# Fitting a nanobody to a PqqD family protein

Our site is marked by a methionine, a flexible, greasy side chain on a helix of the target, a PqqD family protein. We approach it with a 121-residue nanobody. All the structures and outcomes here are computed, and none comes from a binding experiment.

The target sequence: MRGRYFVTEKDPRYRRAASAVKRSVAGEVFLVPVTNGVADVMSLYVLNPTAEVIWDLLEEPRSLNEICEHIRQVTGEAGAHVREDCCNFLNQLEELGLVERA

The starting nanobody: QVQLVESGGGLVQAGGSLRLSCAASGYGFRILAMGWFRQAPGKEREGVAAMNWIDGSTLYADSVKGRFTISRDKGKNTVYLQMDSLKPEDTATYYCAANTASPRHIHKIHWGQGTQVTVSS

Co-folded model of the target and the binder:
């Protein structure tokens, strides 16, 4: 009885937690917090191609499985390393206060 | 690991000049921005000047505009602060800061240990 309705994979949801502007400079993409001052020049976050896709997907709340599936489609990559990479990036964004569990 | 080494502080009379430098050493990182902050006794640390390492743009605190100039040597991972027309109010410990990225981190702030600037009347 109990084991027959187990969710076989945990699928947390994420959303953006802070306002940040995505900027492109010389073909590279950054997140910049929405504030003014010398300290704000120091608050840059580089988005590699995978991180940029994840950030764009989070314009609306998304589950980890939804994020990973989209990354697999866009890159053609398969396997567990995609999920590990997504989790690594999301954990960093959470630590920085840019993303939160929804 | 990234280490920041500041130099160039000292004692100078009002109206004089000093040039601070800060070199970032280590490997496995890239610089996103570097800048200078200062803290006088009994006051909060404040930003002085910073440079976006990607596009070269700069920003200055209002209190130092026209007197201080931030510059860099990209090949040496070094940022400079030219301080002209110094005033007693500029007396503080000056700290170098760097924002870096590496394969493991999209953002990490590093601080130097500080260099003293004292401007006497």
């Amino acid at each position: 009885m109990r084991g027959r309705y187990f969710v076989t994979e945990k699928d947390p949801r994420y959303r953006r937690a802070a306002s940040a502007v995505k900027r492109s400079v010389a073909g590279e993409v950054f997140l910049v917090p929405v504030t003014n001052g010398v300290a704000d020049v120091m608050s840059l976050y580089v988005l590699n191609p995978t991180a940029e896709v994840i950030w764009d997907l989070l314009e609306e709340p998304r589950s980890l499985n939804e994020i990973c599936e989209h990354i697999r489609q866009v890159t053609g990559e398969a396997g567990a390393h995609v999920r590990e990479d997504c989790c690594n990036f999301l954990n960093q964004l959470e630590e920085l206060g840019l993303v939160e569990r929804a | 690991q990234v280490q920041l080494v500041e130099s160039g502080g000292g004692l100078v009379q009002a109206g004089g000049s000093l040039r601070l430098s800060c070199a970032a050493s280590g490997y496995g990182f890239r610089i996103l921005a570097m800048g200078w902050f200062r803290q006088a006794p009994g006051k909060e640390r404040e930003g002085v000047a910073a440079m976006n390492w990607i596009d070269g743009s700069t920003l200055y605190a209002d209190s130092v505009k026209g007197r201080f100039t931030i510059s860099r040597d990209k090949g040496k991972n070094t940022v400079y602060l030219q301080m002209d027309s110094l005033k007693p109010e500029d007396t503080a410990t000056y700290y170098c800061a760097a924002n870096t990225a590496s394969p493991r981190h999209i953002h990490k702030i590093h601080w130097g240990q500080g260099t003293q600037v004292t401007v006497s009347s």

Numbering runs sequentially along each chain, without an antibody scheme. That methionine is the target's M42, and the binder's A33, F37, N99 and I109 gather around it. CDR2 covers the target's V25, F30 and V41, while CDR3 reaches toward its L44, Y45, V46 and the helix carrying Q92. Each variant alters the running best, which at first is the starting nanobody.

## 1. S102D

We begin in CDR3, where the binder's S102 has no lasting contact with the target. Aspartate is predicted to be tolerated, and the running best stays. D102 finds no partner either, which probably explains why the added charge matters so little.

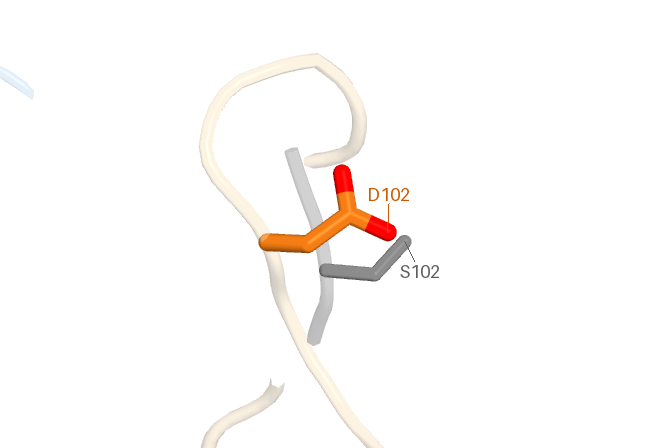
S102D, with no target residue near enough to draw; in close-ups, old side chains are gray, new ones orange and target residues blue. These views use one predicted model apiece and draw its polar contacts as dashes; the description keeps to bonds found in a majority of the models.

## 2. I106V

The binder's I106, in CDR3, rests against the target's F89, Q92, L93 and L96, and its backbone hydrogen-bonds to V46 and Q92. With valine, predicted affinity holds level, and the change is not kept. V106 preserves those bonds and touches V46 but lets go of L93 and L96, suggesting that reaching these leucines from here is dispensable.

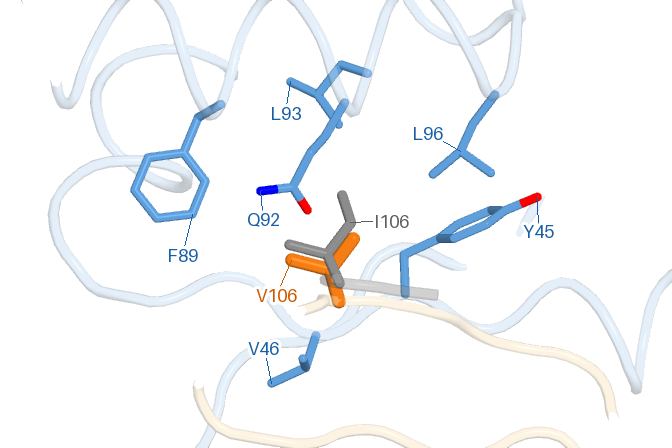
I106V with the target's Y45, V46, F89, Q92, L93 and L96.

## 3. L32V, A33Y and G35F

Now consider three CDR1 positions. L32 lies against the target's L44, A33 against V41 and M42, and G35 just grazes M42. The combination is predicted to be damaging and is dropped. No reliable binding arrangement emerges. Two aromatic rings in place of tiny residues may crowd M42, though we cannot blame any single change.

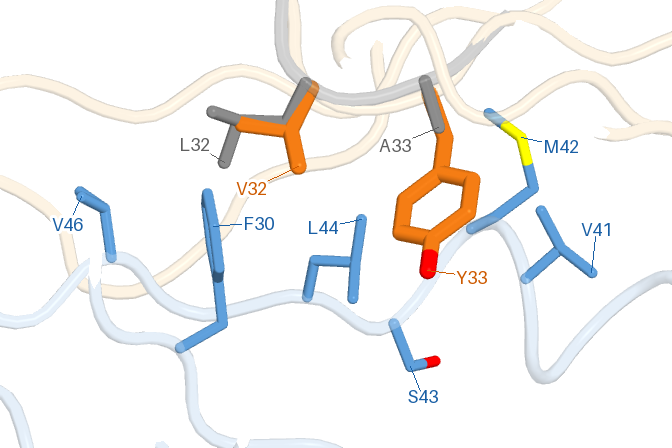
L32V and A33Y, overlaid on the earlier pose, with target residues including V41, M42 and L44.

## 4. R30A, A33V and A97L

In CDR1, R30 forms a salt bridge with the target's E28 and A33 touches V41 and M42; in CDR3, A97 brushes M42. Predicted affinity falls when all three are replaced, so we keep the original. The variant has no convincing placement. Removing a charge pair and adding bulk near M42 are both plausible causes.

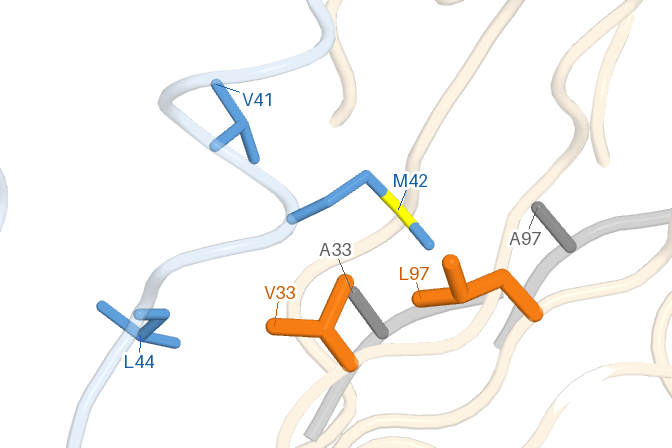
A33V and A97L beside the target's V41, M42 and L44.

## 5. I106N

We return to I106, with its hydrophobic contacts to the target's F89, L93 and L96, and substitute a polar amide. The modelled interaction gets stronger, and this becomes the running best.

N106 leaves those residues, lies against the target's Y45 and V46, and adds a hydrogen bond to the V46 backbone. The binder's H107 picks up S43, while R104 loses its backbone bond to Q92. Asparagine's side chain can hydrogen-bond, as isoleucine's and valine's cannot, and that may let the loop settle more favorably.

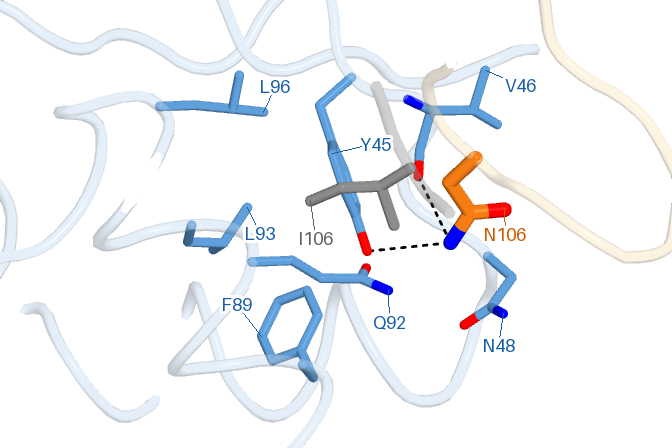
I106N among target residues including Y45, V46, F89, Q92 and L96.

## 6. F29I

F29, in CDR1, has no steady hold on the target. Changing it to isoleucine is predicted to be damaging, and phenylalanine stays. I29 makes no lasting contact either, so the contacts offer no explanation. Perhaps the ring supports the loop from within.

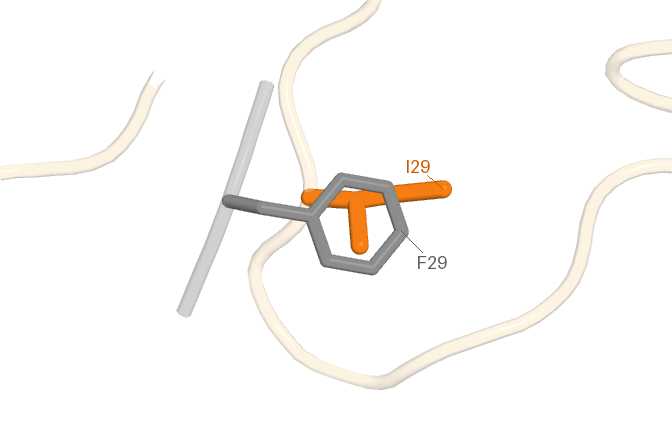
F29I, with no target residue close enough to appear.

## 7. N99E

In CDR3, N99 touches the target's M42 and hydrogen-bonds to the backbone of M42 and L44. With glutamate, predicted affinity falls sharply, and the variant is discarded. It has no dependable pose, but the chemistry suggests a reason. Asparagine can donate hydrogen bonds to backbone carbonyls, whereas charged glutamate cannot, and it brings a longer, negative side chain beside a greasy patch.

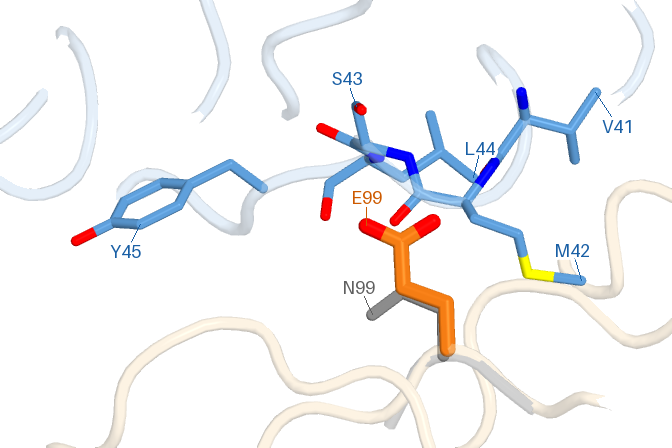
N99E, overlaid on the earlier pose, beside target residues V41 to Y45.

## 8. P103S

The binder's P103 sits in CDR3 without a regular target partner. Serine leaves the modelled interaction about as strong as before, so proline remains. S103 also stays clear of the target. Nearby, H107 gains a bond to the target's V46 backbone as N106 loses one, so the loop seems able to trade contacts at little cost.

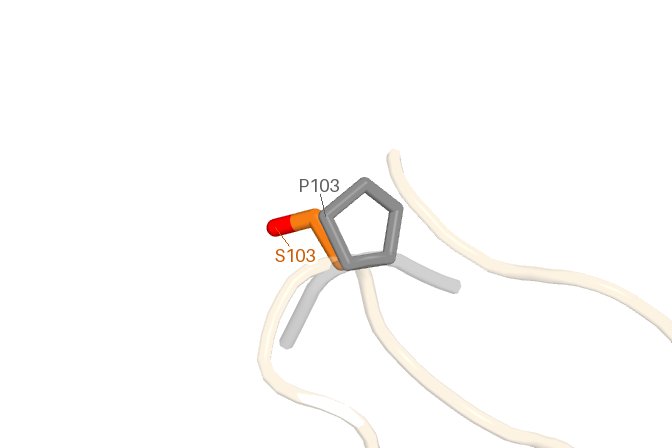
P103S, with no target residue within drawing range.

## 9. A33L, I54K and L59V

A33 in CDR1 touches the target's V41. In CDR2, I54 covers the target's V25 and F30, and L59 meets V38 and V41. Together, these changes are predicted to be severely damaging, and none is kept. No trustworthy complex results. Crowding at 33, a charge against a hydrophobic strand and a shorter reach at 59 could each contribute.

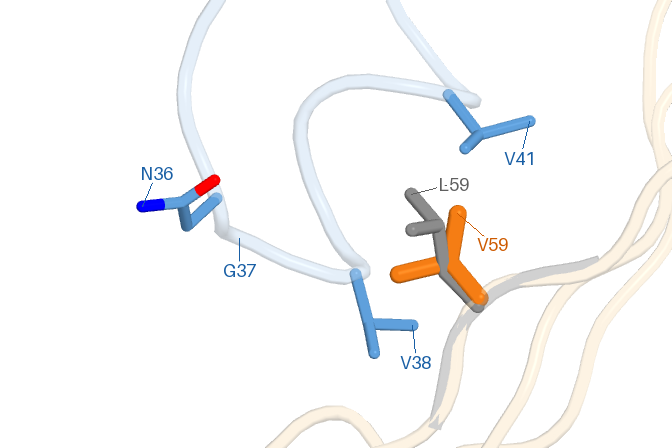
L59V, overlaid on the earlier pose, with the target's N36, G37, V38 and V41.

## 10. A33Y

Here tyrosine alone replaces A33, whose methyl group rests on the target's V41. The modelled interaction gets much weaker, and we retain alanine. Again there is no credible pose, but now a single change is responsible. The likely reading is that the target's helix comes too close to accommodate the ring.

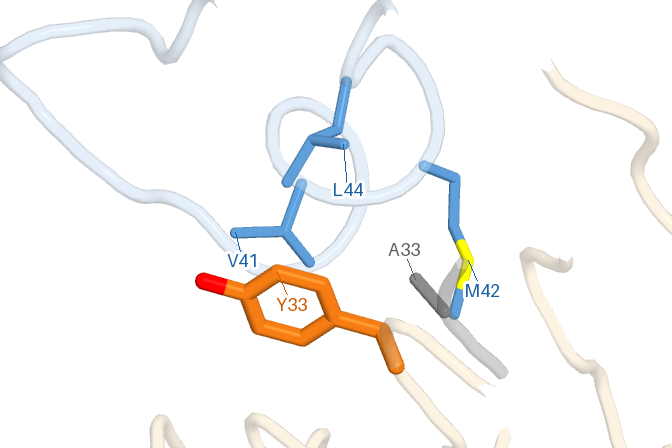
A33Y facing the target's V41, M42 and L44.

## 11. A101V, S102D and K108T

These three positions lie in CDR3. A101 only skims the target's V46, and neither S102 nor K108 holds a target contact. Predicted affinity rises, and all three changes enter the running best.

V101 still skims V46, while D102 and T108 find no partners. Elsewhere, A33 moves from the target's V41 to M42, and H107 bonds to the V46 backbone as N106 loses a bond there. The same shifts accompanied P103S without benefit, so they hardly explain the gain. An effect on loop shape is possible, but we cannot divide the credit here.

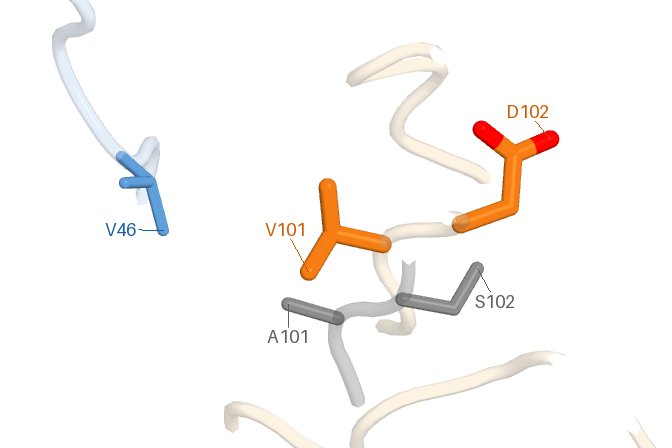
A101V and S102D near the target's V46.

## 12. A33W

A33, now against the target's M42, becomes tryptophan. Predicted affinity falls, and the change is rejected. W33 does find a place on the target's V41, and the binder's I109 and W111 meet M42. However, L59 loses G37 and V41, and N99 loses its bond to the M42 backbone. The ring appears to fit only by displacing useful contacts.

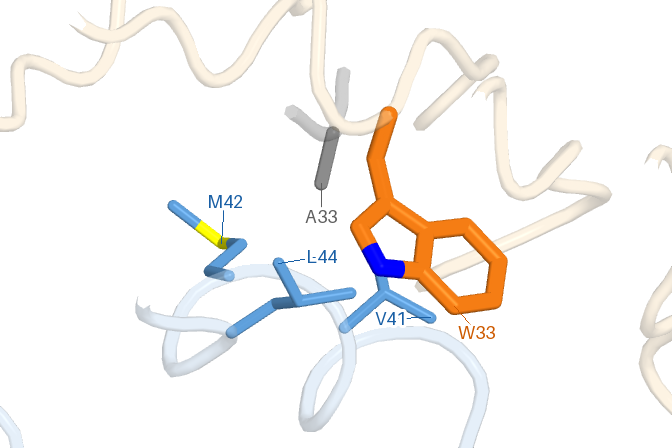
A33W with the target's V41, M42 and L44.

## 13. I54W

In CDR2, I54 sits on the target's V25 and F30. With tryptophan the modelled interaction gets weaker, so isoleucine stays. W54 touches the same pair, but the binder's L32 comes off L44, and H107 loses a hydrogen bond to Q92. Extra bulk here probably nudges the nanobody out of position.

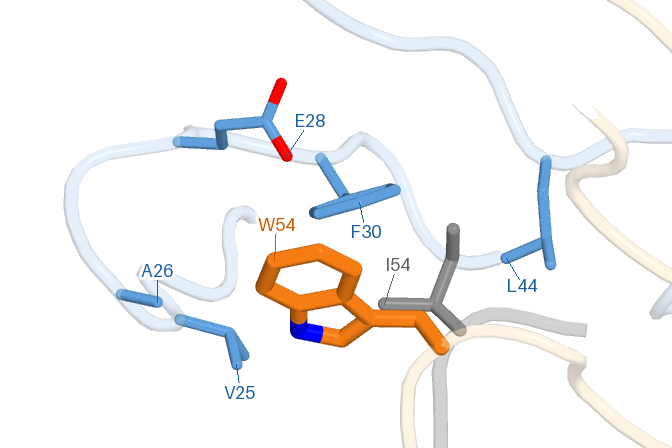
I54W with the target's V25, A26, E28, F30 and L44.

## 14. N52T, N106V and I109A

N52 in CDR2 lightly touches the target's V41 and L44. In CDR3, N106 by now hydrogen-bonds to the target's Q92, and I109 leans on L96. Predicted affinity falls steeply with the three changes, and all are dropped. No reliable pose remains to inspect. Losing both an amide and a hydrophobic contact may loosen CDR3, although N52T could also be responsible.

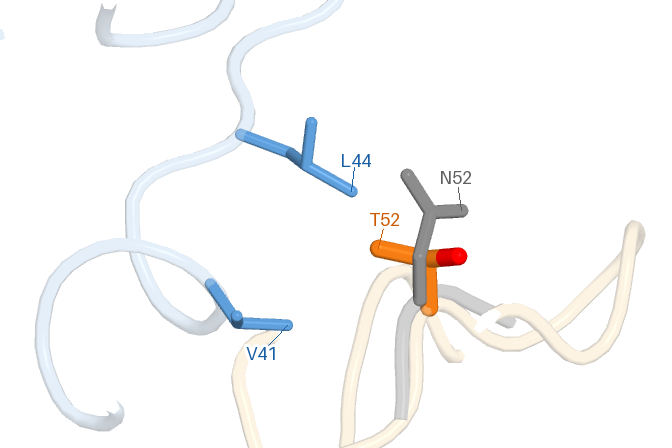
N52T, overlaid on the earlier pose, near the target's V41 and L44.

## 15. S57Y

S57, in CDR2, makes no sustained contact with the target. Tyrosine is predicted to be advantageous and joins the running best. Y57 lies against the target's V41. The binder's A50 gains M42 as N99 stops pressing on it, and N106 adds a hydrogen bond to the target's N88. From this position, a ring apparently has room to cover hydrophobic surface that serine could not reach.

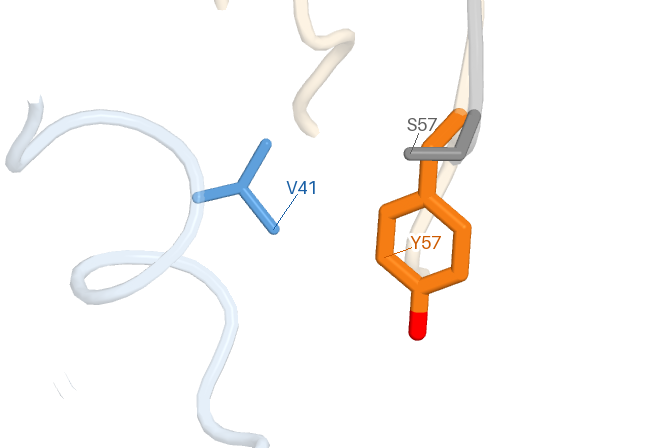
S57Y beside the target's V41.

## 16. R30L

Next comes R30 in CDR1, the salt-bridge partner of the target's E28. Leucine is predicted to be highly damaging, and arginine is retained. L30 has no steady contact. Farther away, the binder's H105 loses its hold on Y45 and the V46 backbone, and N106 loses its bond to N88. The charge pair therefore seems to help position the whole binder.

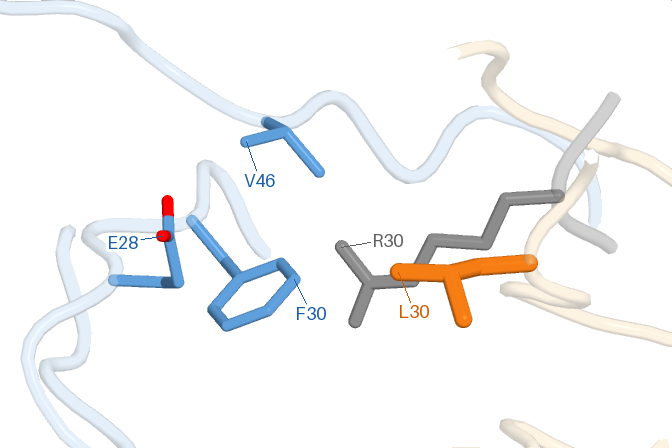
R30L with the target's E28, F30 and V46.

## 17. I54V, D55M and L59N

In CDR2, I54 covers the target's V25 and F30, D55 grazes V25, and L59 touches G37 and V41. The trio is predicted to be tolerated, leaving the running best unchanged. V54 keeps both partners and adds L44, while M55 spreads over the target's V25, F30 and V32. N59 exchanges hydrophobic contact for a bond to the N36 backbone. Gains and losses may cancel; new contacts need not raise predicted affinity.

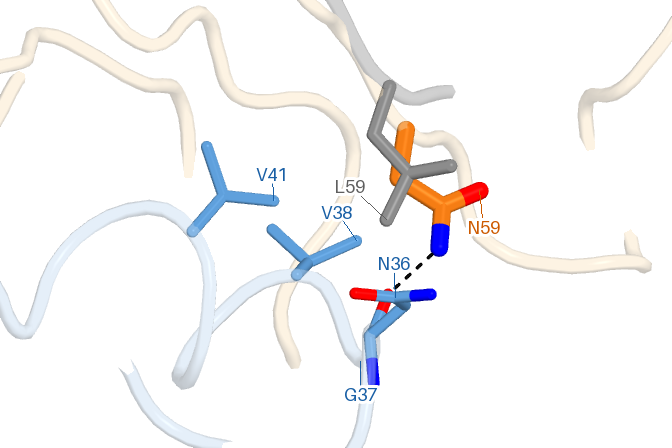
L59N with the target's N36, G37, V38 and V41.

## 18. V101A

V101 in CDR3, now without steady target contact, reverts to alanine. The modelled interaction gets weaker, so valine stays. A101 has no partner either, but H105 swaps its packing on the target's Y45 and its bond to V46 for a backbone bond to Y45, and N106 loses N88. This variant isolates a benefit of valine, probably in bracing the loop.

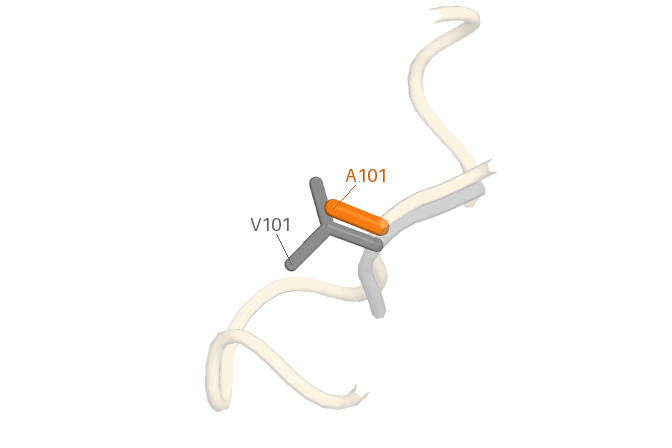
V101A, with no target residue near enough to show.

## What this target wants

The best design overall is variant 15, carrying S57Y, A101V, S102D, I106N and K108T. Its predicted binding is much stronger than the starting nanobody's, with moderate confidence in the modelled interface.

Its sequence: QVQLVESGGGLVQAGGSLRLSCAASGYGFRILAMGWFRQAPGKEREGVAAMNWIDGYTLYADSVKGRFTISRDKGKNTVYLQMDSLKPEDTATYYCAANTVDPRHNHTIHWGQGTQVTVSS

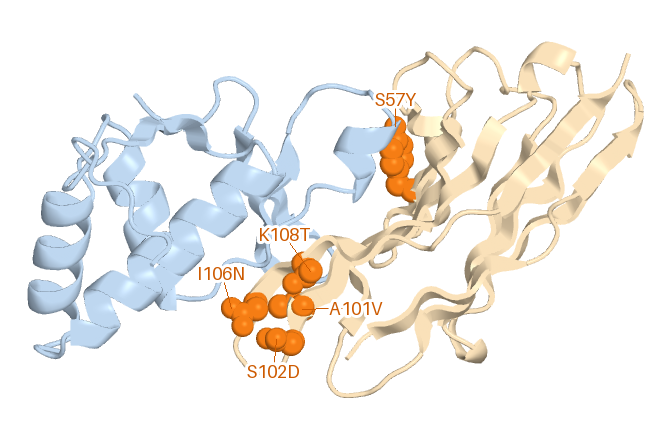
The final complex, with the target pale blue, the binder pale orange and side chains that differ from the start as orange spheres.

Around the target's V41 and M42, the predictions favor a close hydrophobic fit, supplied by the binder's A33, F37, A50, Y57 and L59. An aromatic ring suits 57, whereas 33 is best left small. Against the target's V25 and F30, they favor a modest aliphatic side chain at binder position 54, and beside the target's E28, arginine at 30.

In CDR3, they favor amides: N99 for the target's backbone at M42 and L44, and N106 for its N88 and Q92. The binder's H105 and H107 lie along the target's Y45 and V46, and I109 covers L96, although none of these three was changed alone. The binder's F29 and V101 are worth keeping despite lacking steady contacts, while 102 and 103 appear more forgiving.

The predictions argue against large rings at 33, tryptophan at 54, a negative charge at 99, and giving up the salt bridge to the target's E28.